# Editing a nanobody against a HEAT repeat protein

We start with a nanobody of 125 residues, modelled with its three CDR loops resting on the helices of a HEAT repeat domain-containing protein from Methanomicrobiales.

The target, possibly one domain of that protein: MSYMDIENLSMDELLKLLRHREIEIRWRAARALGSCGGDAVNPLIARLYDDDQNVRMLSIWSLGRIGDKRAIGPISRALHDPDTMIQIASEGALSRLRRS

The starting nanobody: EVQLVESGGGLVEAGGSLRLSCVASGLRVEDYLMAWFRQVPGQEREFVSHITPITGRIYYADSVKGRFTISRDNAKNAMYLQMNELKPDDTAVYYCAALEFDFFGFNPGSPNNFWGQGTQVTVSS

The two are predicted to dock like this:
């Protein structure tokens, strides 16, 4: 699979790529999920509980980009994540959601 | 239209204090990462301090920690920087910024950020 094809993958395939070993692929998947609209919201919320901090961070970012207010409650819990990167991502995503 | 207006700069002797203000219009200060940067002519802008939008977490550059205090007043839609124990090395134009969250967090280089025009702080020896 080439980098040029990631944006055309299904939502389920994109969600799997959030834990891909290569960081560039993870970022492209998160960007594509952020463009999927409301159907990606609940699957991304479920990934806020993933044990991989990269999956949690990218899911928060994607939810902030989608802008669906269903994510506010779940991301507000992530403000208390022990990982500082997750806390900061939650700050950013919530500020976008509050303005959308 | 978004505007950030800094004030409170001036000339002060080393060891003195100044309080900078940043008043915002067209945005709410609690909705952005509000930050102070400073710049000496011919050098890149230097991070000074920021306060995060939701929880109000505060961070300082090592060079100012313990001497500077950032605060936010949501009712006045303003941010402040109390600068104590000023040194000649603190001489710079100080900028208020409202930083947008992007893919890599809060990026000062993002074109979606808002900046004030700056206020001069000059610390004499």
């Amino acid at each position: 699979m080439s980098y040029m094809d990631i944006e055309n993958l299904s939502m389920d395939e994109l969600l799997k790529l959030l834990r891909h070993r290569e960081i560039e692929i993870r970022w492209r998947a998160a960007r594509a999920l952020g463009s999927c609209g409301g159907d990606a919201v609940n699957p991304l919320i479920a990934r806020l509980y993933d044990d991989d901090q990269n999956v949690r961070m990218l899911s928060i970012w994607s939810l902030g980009r989608i802008g669906d207010k269903r994510a506010i409650g779940p991301i507000s819990r992530a403000l208390h994540d022990p990982d500082t990167m997750i806390q900061i991502a939650s700050e950013g995503a919530l500020s976008r959601l509050r303005r959308s | 239209e978004v505007q950030l207006v800094e004030s409170g700069g001036g000339l002060v002797e080393a060891g003195g204090s100044l309080r900078l203000s940043c008043v915002a219009s067209g945005l709410r200060v609690e909705d952005y990462l509000m930050a102070w940067f400073r710049q000496v002519p011919g050098q890149e802008r230097e991070f000074v301090s920021h306060i995060t939008p939701i929880t109000g977490r505060i961070y300082y550059a090592d060079s100012v920690k313990g001497r500077f205090t950032i605060s936010r007043d949501n009712a006045k839609n303003a941010m402040y920087l109390q600068m104590n124990e000023l040194k000649p090395d603190d001489t710079a134009v100080y900028y208020c910024a409202a930083l947008e969250f992007d893919f890599f967090g809060f990026n000062p280089g993002s074109p979606n950020n808002f900046w004030g025009q700056g206020t001069q702080v000059t610390v004499s020896s």

Numbering is sequential along each chain and follows no antibody scheme. In CDR1, E30, D31 and Y32 meet target R98 and R99. CDR2 gathers around target E91. In CDR3, E100 forms salt bridges with target R96 and R99, while F101, F103, F104 and F106 cover a nonpolar surface that includes target W27, L58, W61, I88 and G92.

Every structure and every shift in binding here is computed, with no measurement to confirm it. Each variant is built on the current lead, the best design so far, and compared with it.

## F101→I

Nanobody F101 lies against target W61, A89 and G92. Consider isoleucine here, which is predicted to worsen binding. The variant has no reliable placement on the target. The ring may supply support that a smaller side chain cannot replace in this version of the loop.

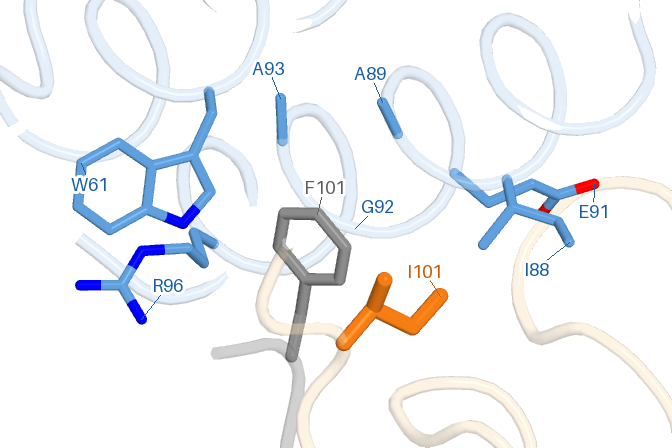
F101→I near target W61, I88 and G92, with the old side chain gray, the new one orange and target residues blue. Here and below, any dashes link polar atoms that lie close in one sampled model; some don't hold up in repeat predictions, and the text doesn't count them.

## T52→M

Nanobody T52 touches target E91 and hydrogen-bonds to it. With methionine, the prediction is looser binding than the current lead's. No dependable pose emerges. Losing the hydroxyl may be a cost that nothing in this variant repays.

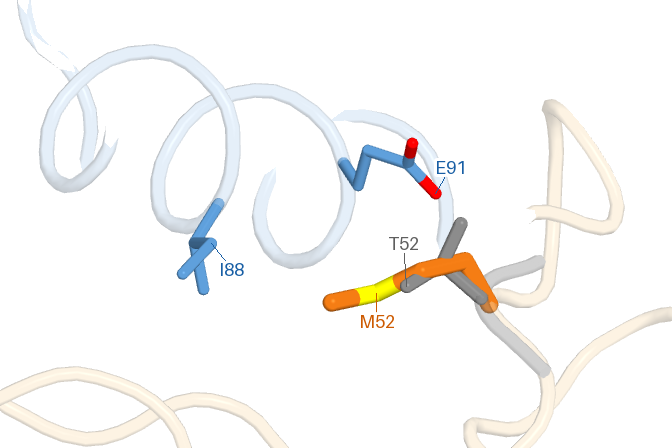
T52→M beside target I88 and E91.

## E30→S, D31→L and F106→R

Nanobody E30 hydrogen-bonds to target R98 through backbone, D31 pairs with that arginine and touches target R99, and F106 covers target I88 and G92. Together, serine, leucine and arginine decrease predicted affinity. The pose is uncertain. Removing acids near arginines could hurt, as could putting charge on a nonpolar patch.

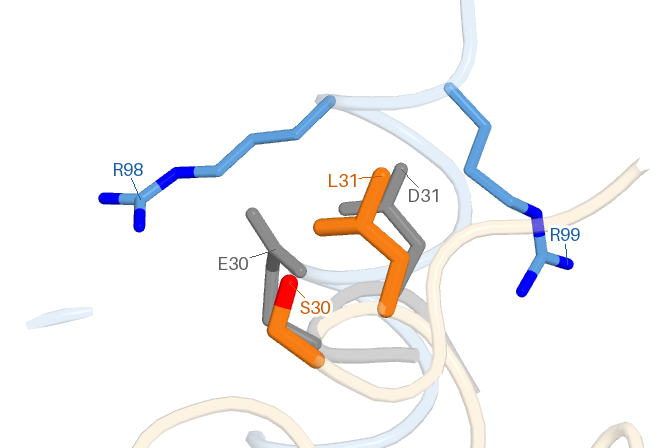
D31→L and E30→S beside target R98 and R99.

## F101→I and F103→I

Nanobody F101 touches target W61, A89 and G92, while F103 touches target W27, A30, L58 and W61. Consider isoleucine at both, which is expected to leave binding about the same. The current lead stays.

I101 now meets target E91 and G92 and makes a backbone hydrogen bond with target R96. I103 keeps target L58 and W61, and nanobody F106 leaves target I88. Gains and losses may cancel.

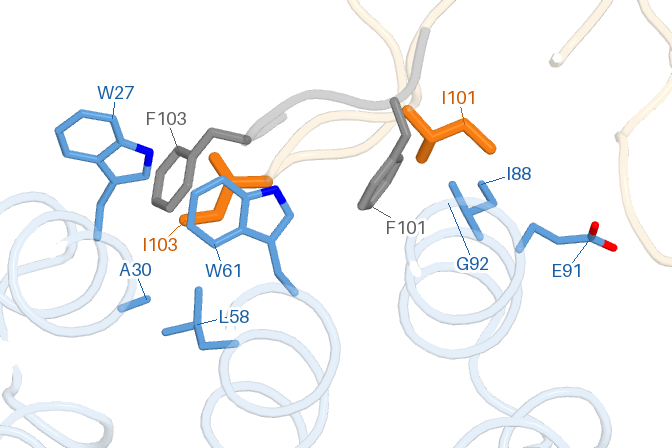
F101→I and F103→I among target W27, L58, W61 and G92.

## F103→I

Now only F103, the ring against target W27, A30, L58 and W61, becomes isoleucine. The prediction is tighter binding, and this becomes the current lead. I103 gives up target A30 but keeps the rest. A compact, branched hydrocarbon may fit more comfortably among those bulky side chains.

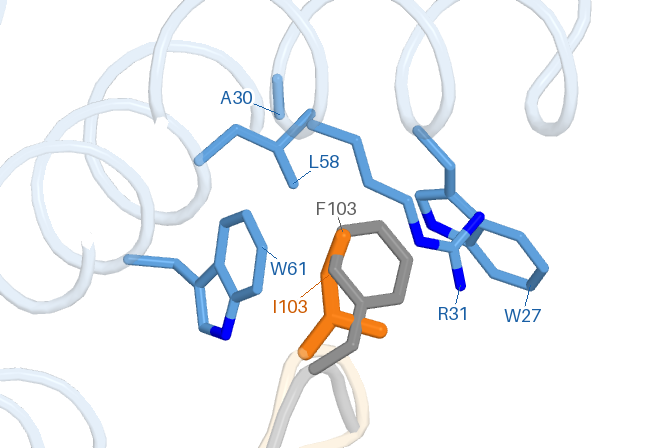
F103→I among target W27, A30, L58 and W61.

## D31→L, I103→P and F106→P

In the current lead, D31 touches target R99, I103 meets target W27, L58 and W61, and F106 covers target I88 and G92. The leucine and the two prolines greatly decrease predicted affinity. No convincing pose remains. Proline restricts the backbone and could distort CDR3, though we cannot assign the loss to one edit.

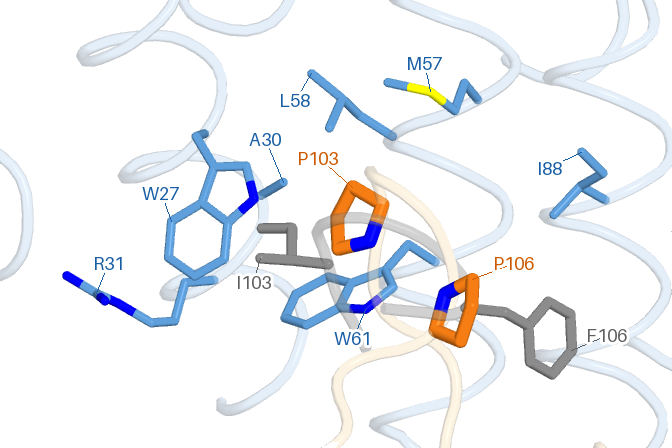
I103→P and F106→P near target W27, L58, W61 and I88.

## F104→D

Nanobody F104 leans on target W27. Consider aspartate, which is predicted to improve binding and joins I103 in the current lead. D104 still touches target W27, and I103 now also reaches target R31. An acid may suit the neighbourhood of that arginine, but no salt bridge appears, so the contacts leave the gain partly unexplained.

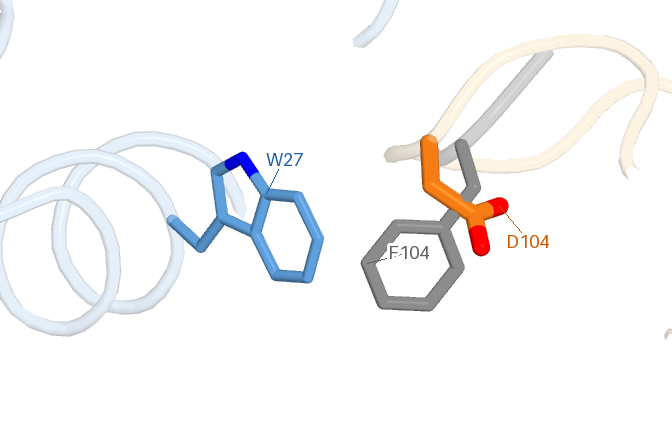
F104→D beside target W27.

## E30→D, I54→L and F101→I

Nanobody E30 bonds to target R98, I54 lies along target E91, L94 and S95, and F101 touches target W61, A89, G92 and A93. With aspartate, leucine and isoleucine, modelled binding is far looser.

D30 has no lasting partner, L54 loses target S95, and I101 shifts toward target I88 and R96. Nanobody D31 and D102 gain hydrogen bonds, but Y32 loses its bond to target R99, and P53 and F106 lose some packing. Conservative edits can apparently add up to a broad disturbance.

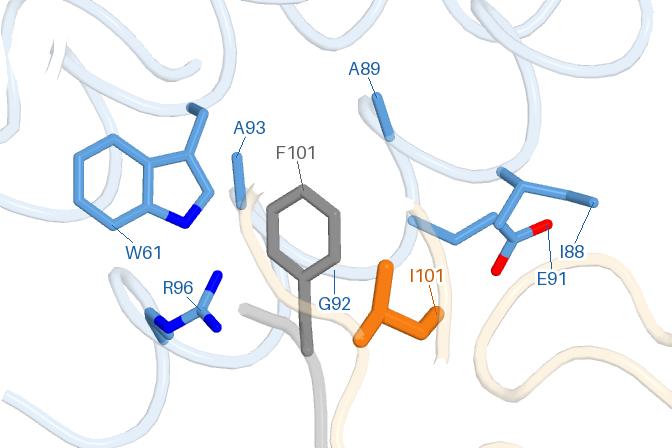
F101→I among target W61, I88, G92 and R96.

## F101→I with I103 and D104 in place

Nanobody F101 still sits against target W61, A89, G92 and A93. Within this loop, isoleucine alone sharply decreases predicted affinity. The variant cannot be placed reliably, which suggests that this CDR3 also depends on the ring.

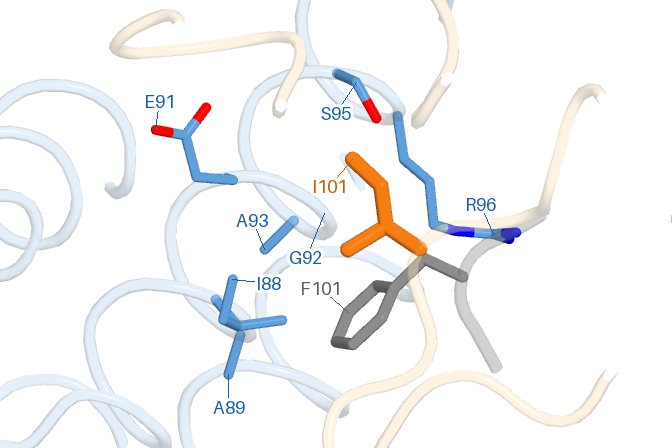
F101→I, overlaid on the earlier design's pose, near target A89, G92 and A93.

## T52→M and F101→I

Nanobody T52 bonds to target E91, and F101 covers the patch around target W61 and G92. Consider methionine and isoleucine together, which are expected to make binding much worse. There is no trustworthy pose to inspect. Each edit has already lost on its own, and pairing them brings no rescue.

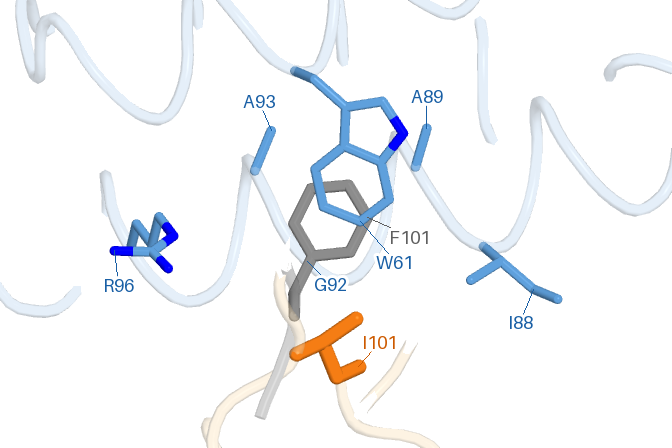
F101→I near target W61, A89, G92 and A93.

## I54→K

Nanobody I54 rests on target E91, L94 and S95, with a backbone hydrogen bond to the glutamate. With lysine, the prediction is far looser binding, and the pose is unresolved. Despite the nearby acid, lysine may give up useful nonpolar packing and bring positive charge toward target R98.

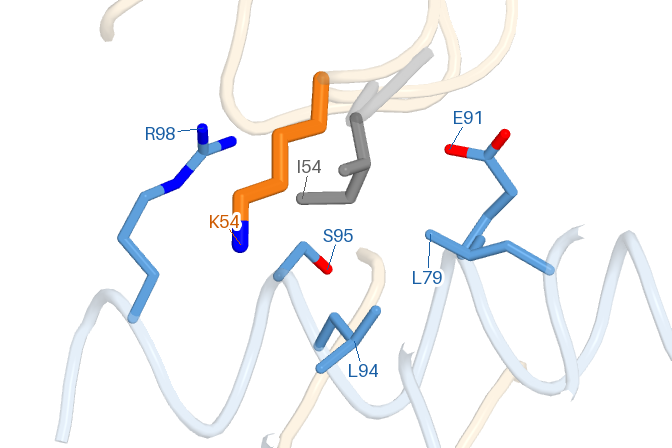
I54→K, overlaid on the earlier design's pose, near target E91, L94 and R98.

## F101→I, F106→I and G109→D

Nanobody F101 touches target W61, A89, G92 and A93, F106 touches target I88 and G92, and G109 has no persistent target contact. Together, the two isoleucines and the aspartate increase predicted affinity, and all three enter the current lead.

I101 meets target I88, E91 and G92, with a backbone hydrogen bond to target R96. I106 keeps target I88, while D109 finds no steady partner. Nanobody D102, itself unedited, gains a hydrogen bond to target W61 and a salt bridge to target R96. So an edit that loses alone can belong to a winning set, perhaps because its companions let the loop settle differently. We cannot tell which companion matters.

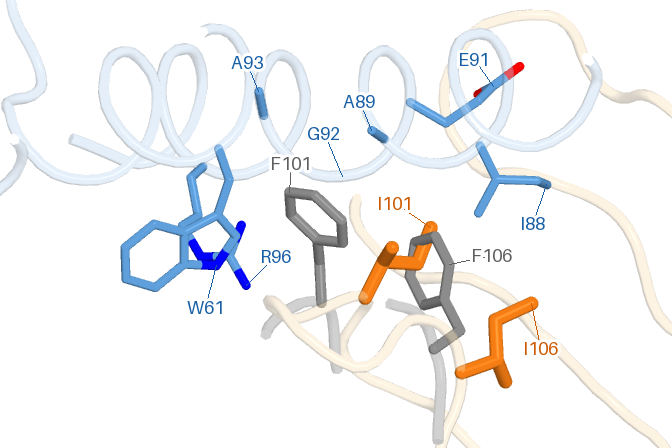
F101→I and F106→I among target W61, I88, G92 and R96.

## Y32→V

Nanobody Y32 hydrogen-bonds to target R99. Consider valine, which is predicted to worsen binding greatly. V32 touches that arginine without the bond. Nanobody D31 trades target R99 for a backbone bond with target S95, and I54 loses its hold on target E91. Tyrosine's reach and hydroxyl probably help position both loops.

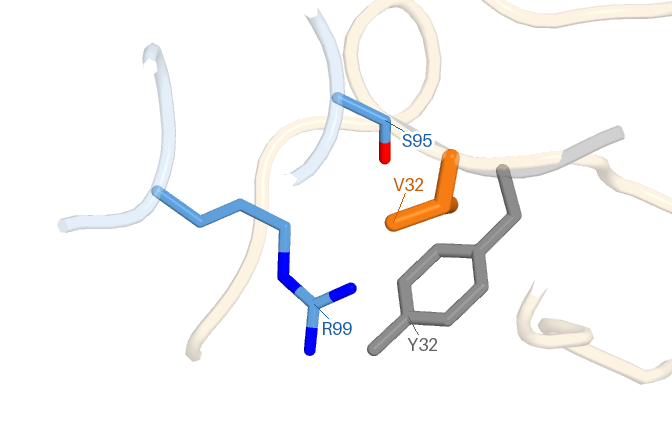
Y32→V beside target S95 and R99.

## I101→Q, D102→M and I103→H

Nanobody I101 covers target I88, E91 and G92, D102 bonds to target W61 and R96, and I103 meets target W27, L58 and W61. With glutamine, methionine and histidine, computed binding is far looser. No clear pose survives. Plausibly the chemistry is reversed, with polar groups on nonpolar patches and no acid left at 102 for the arginine.

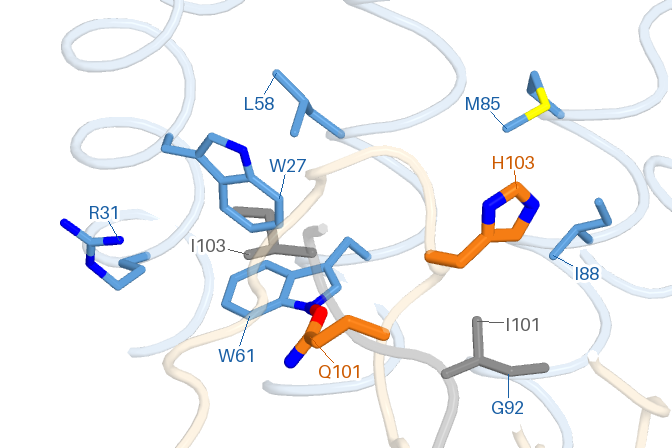
I101→Q and I103→H near target W27, L58, W61 and I88.

## P53→L, I54→F and R57→G

Nanobody P53 and I54 lie along target E91 and S95, while R57 bonds to the backbone of target L79 and touches target Q87. Within CDR2, leucine, phenylalanine and glycine greatly decrease predicted affinity. The placement is uncertain. Added bulk, altered loop shape and the missing arginine could each contribute.

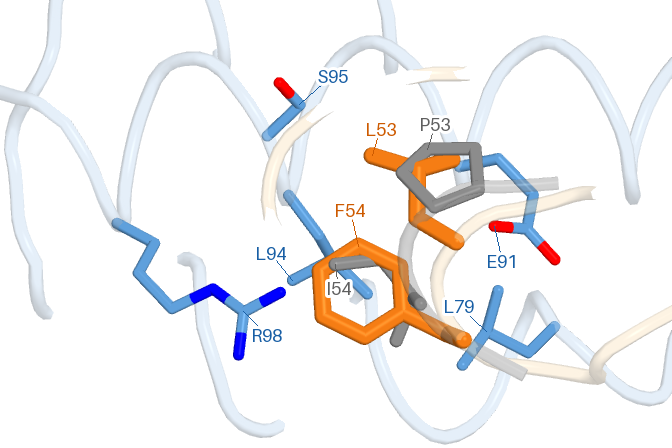
I54→F and P53→L near target E91, L94 and S95.

## T55→Y

Nanobody T55 touches target L79 and holds target E91 through backbone and side-chain hydrogen bonds. Consider tyrosine, which is expected to make binding much worse. The variant has no reliable pose. Tyrosine keeps a hydroxyl, but its ring probably carries that group too far out to reach the same partner.

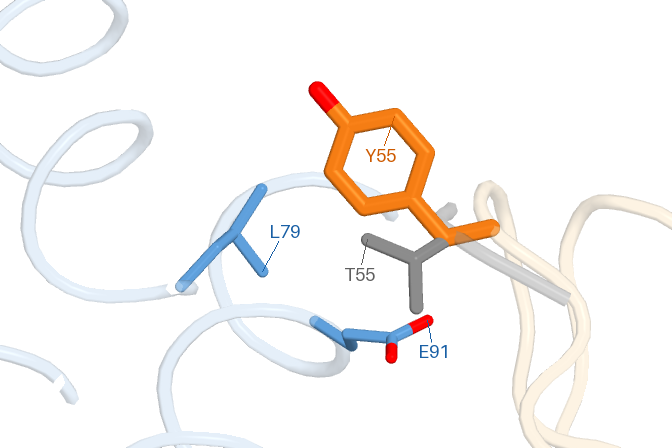
T55→Y beside target L79 and E91.

## Y32→E, T55→E and E100→D

Nanobody Y32 bonds to target R99, T55 bonds to target E91, and E100 bridges target R96 and R99. With two glutamates and an aspartate, the prediction is far looser binding. No pose is dependable. E55 may repel target E91, and the shorter D100 may fall short of the arginines, but neither is tested alone.

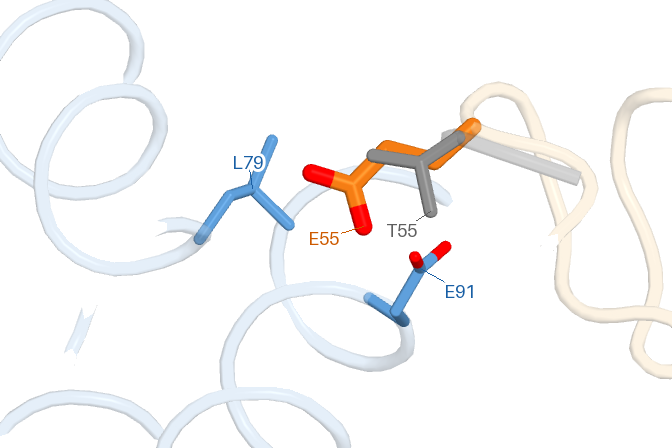
T55→E, overlaid on the earlier design's pose, beside target L79 and E91.

## T55→S and I103→P

Nanobody T55 fits against target L79 and E91, and I103 against target W27, L58 and W61. Serine and proline together sharply decrease predicted affinity.

S55 keeps the hydrogen bonds to target E91 but loses the packing. P103 loses target L58, and nanobody D102 loses its bonds to target W61 and R96. Either threonine's missing methyl or a constrained CDR3 could be responsible.

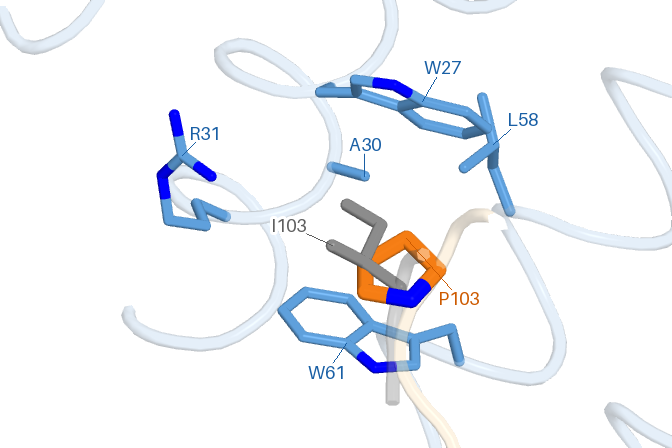
I103→P among target W27, L58 and W61.

## D31→N and T52→M

Nanobody D31 touches target R99, and T52 hydrogen-bonds to target E91. Consider asparagine and methionine, which together are predicted to improve binding. Both enter the current lead.

N31 keeps target R99 and adds a hydrogen bond to target R98. M52 gives up threonine's bond but lies against both target E91 and I88. Methionine's earlier losses suggest that it depends on its surroundings, perhaps the remodelled CDR3, or that N31 outweighs its cost.

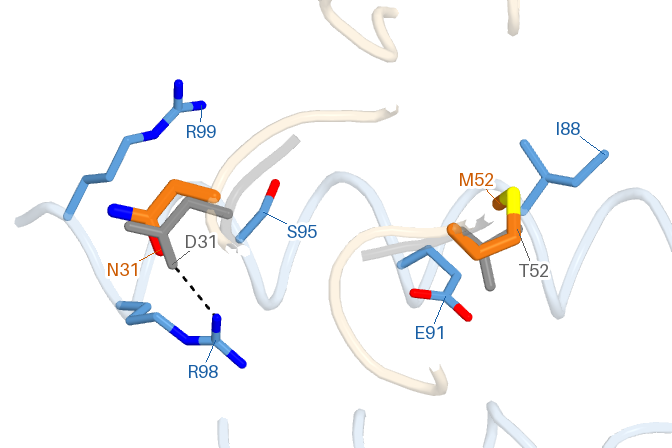
D31→N and T52→M near target I88, E91, R98 and R99.

## The resulting design

That variant is the best overall, and its predicted binding is far better than the starting design's. It carries D31→N, T52→M, F101→I, F103→I, F104→D, F106→I and G109→D, and its interface is modelled with confidence.

Its sequence: EVQLVESGGGLVEAGGSLRLSCVASGLRVENYLMAWFRQVPGQEREFVSHIMPITGRIYYADSVKGRFTISRDNAKNAMYLQMNELKPDDTAVYYCAALEIDIDGINPDSPNNFWGQGTQVTVSS

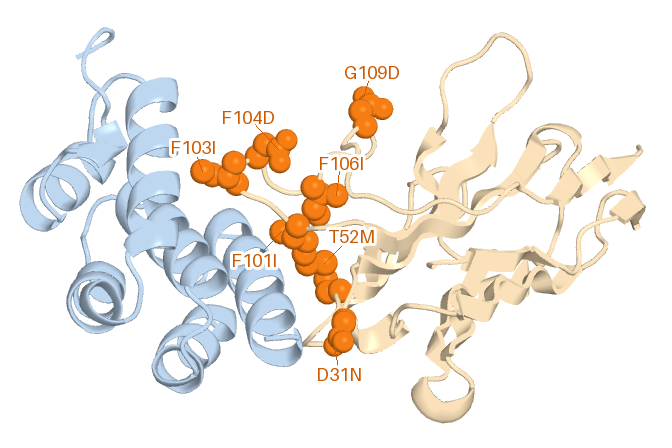
The whole final complex, with the target pale blue, the nanobody pale orange and side chains that differ from the start as orange spheres.

## What this target wants

In CDR3, the predictions favor compact nonpolar side chains interleaved with acids. I103 sits against target W27, L58 and W61, and I101 and I106 meet target I88. E100 pairs with target R96 and R99, D102 bonds to target R96 and W61, and aspartate is preferred to phenylalanine at 104. Only I103 and D104 earn their places as single edits. I101 is favored as part of a set with I106 and D109.

In CDR2, they favor keeping P53, a nonpolar I54 and a small, hydroxyl-bearing T55 around target E91, with M52 favored in the company of N31. In CDR1, they favor hydrogen-bonding partners for target R98 and R99, especially Y32.

They disfavor lysine at nanobody position 54, tyrosine at 55 and valine at 32, along with combinations that put proline into CDR3 or polar residues at both 101 and 103. At 52 and 101, the predicted outcome changes with the rest of the nanobody, so judge those side chains together with the edits around them.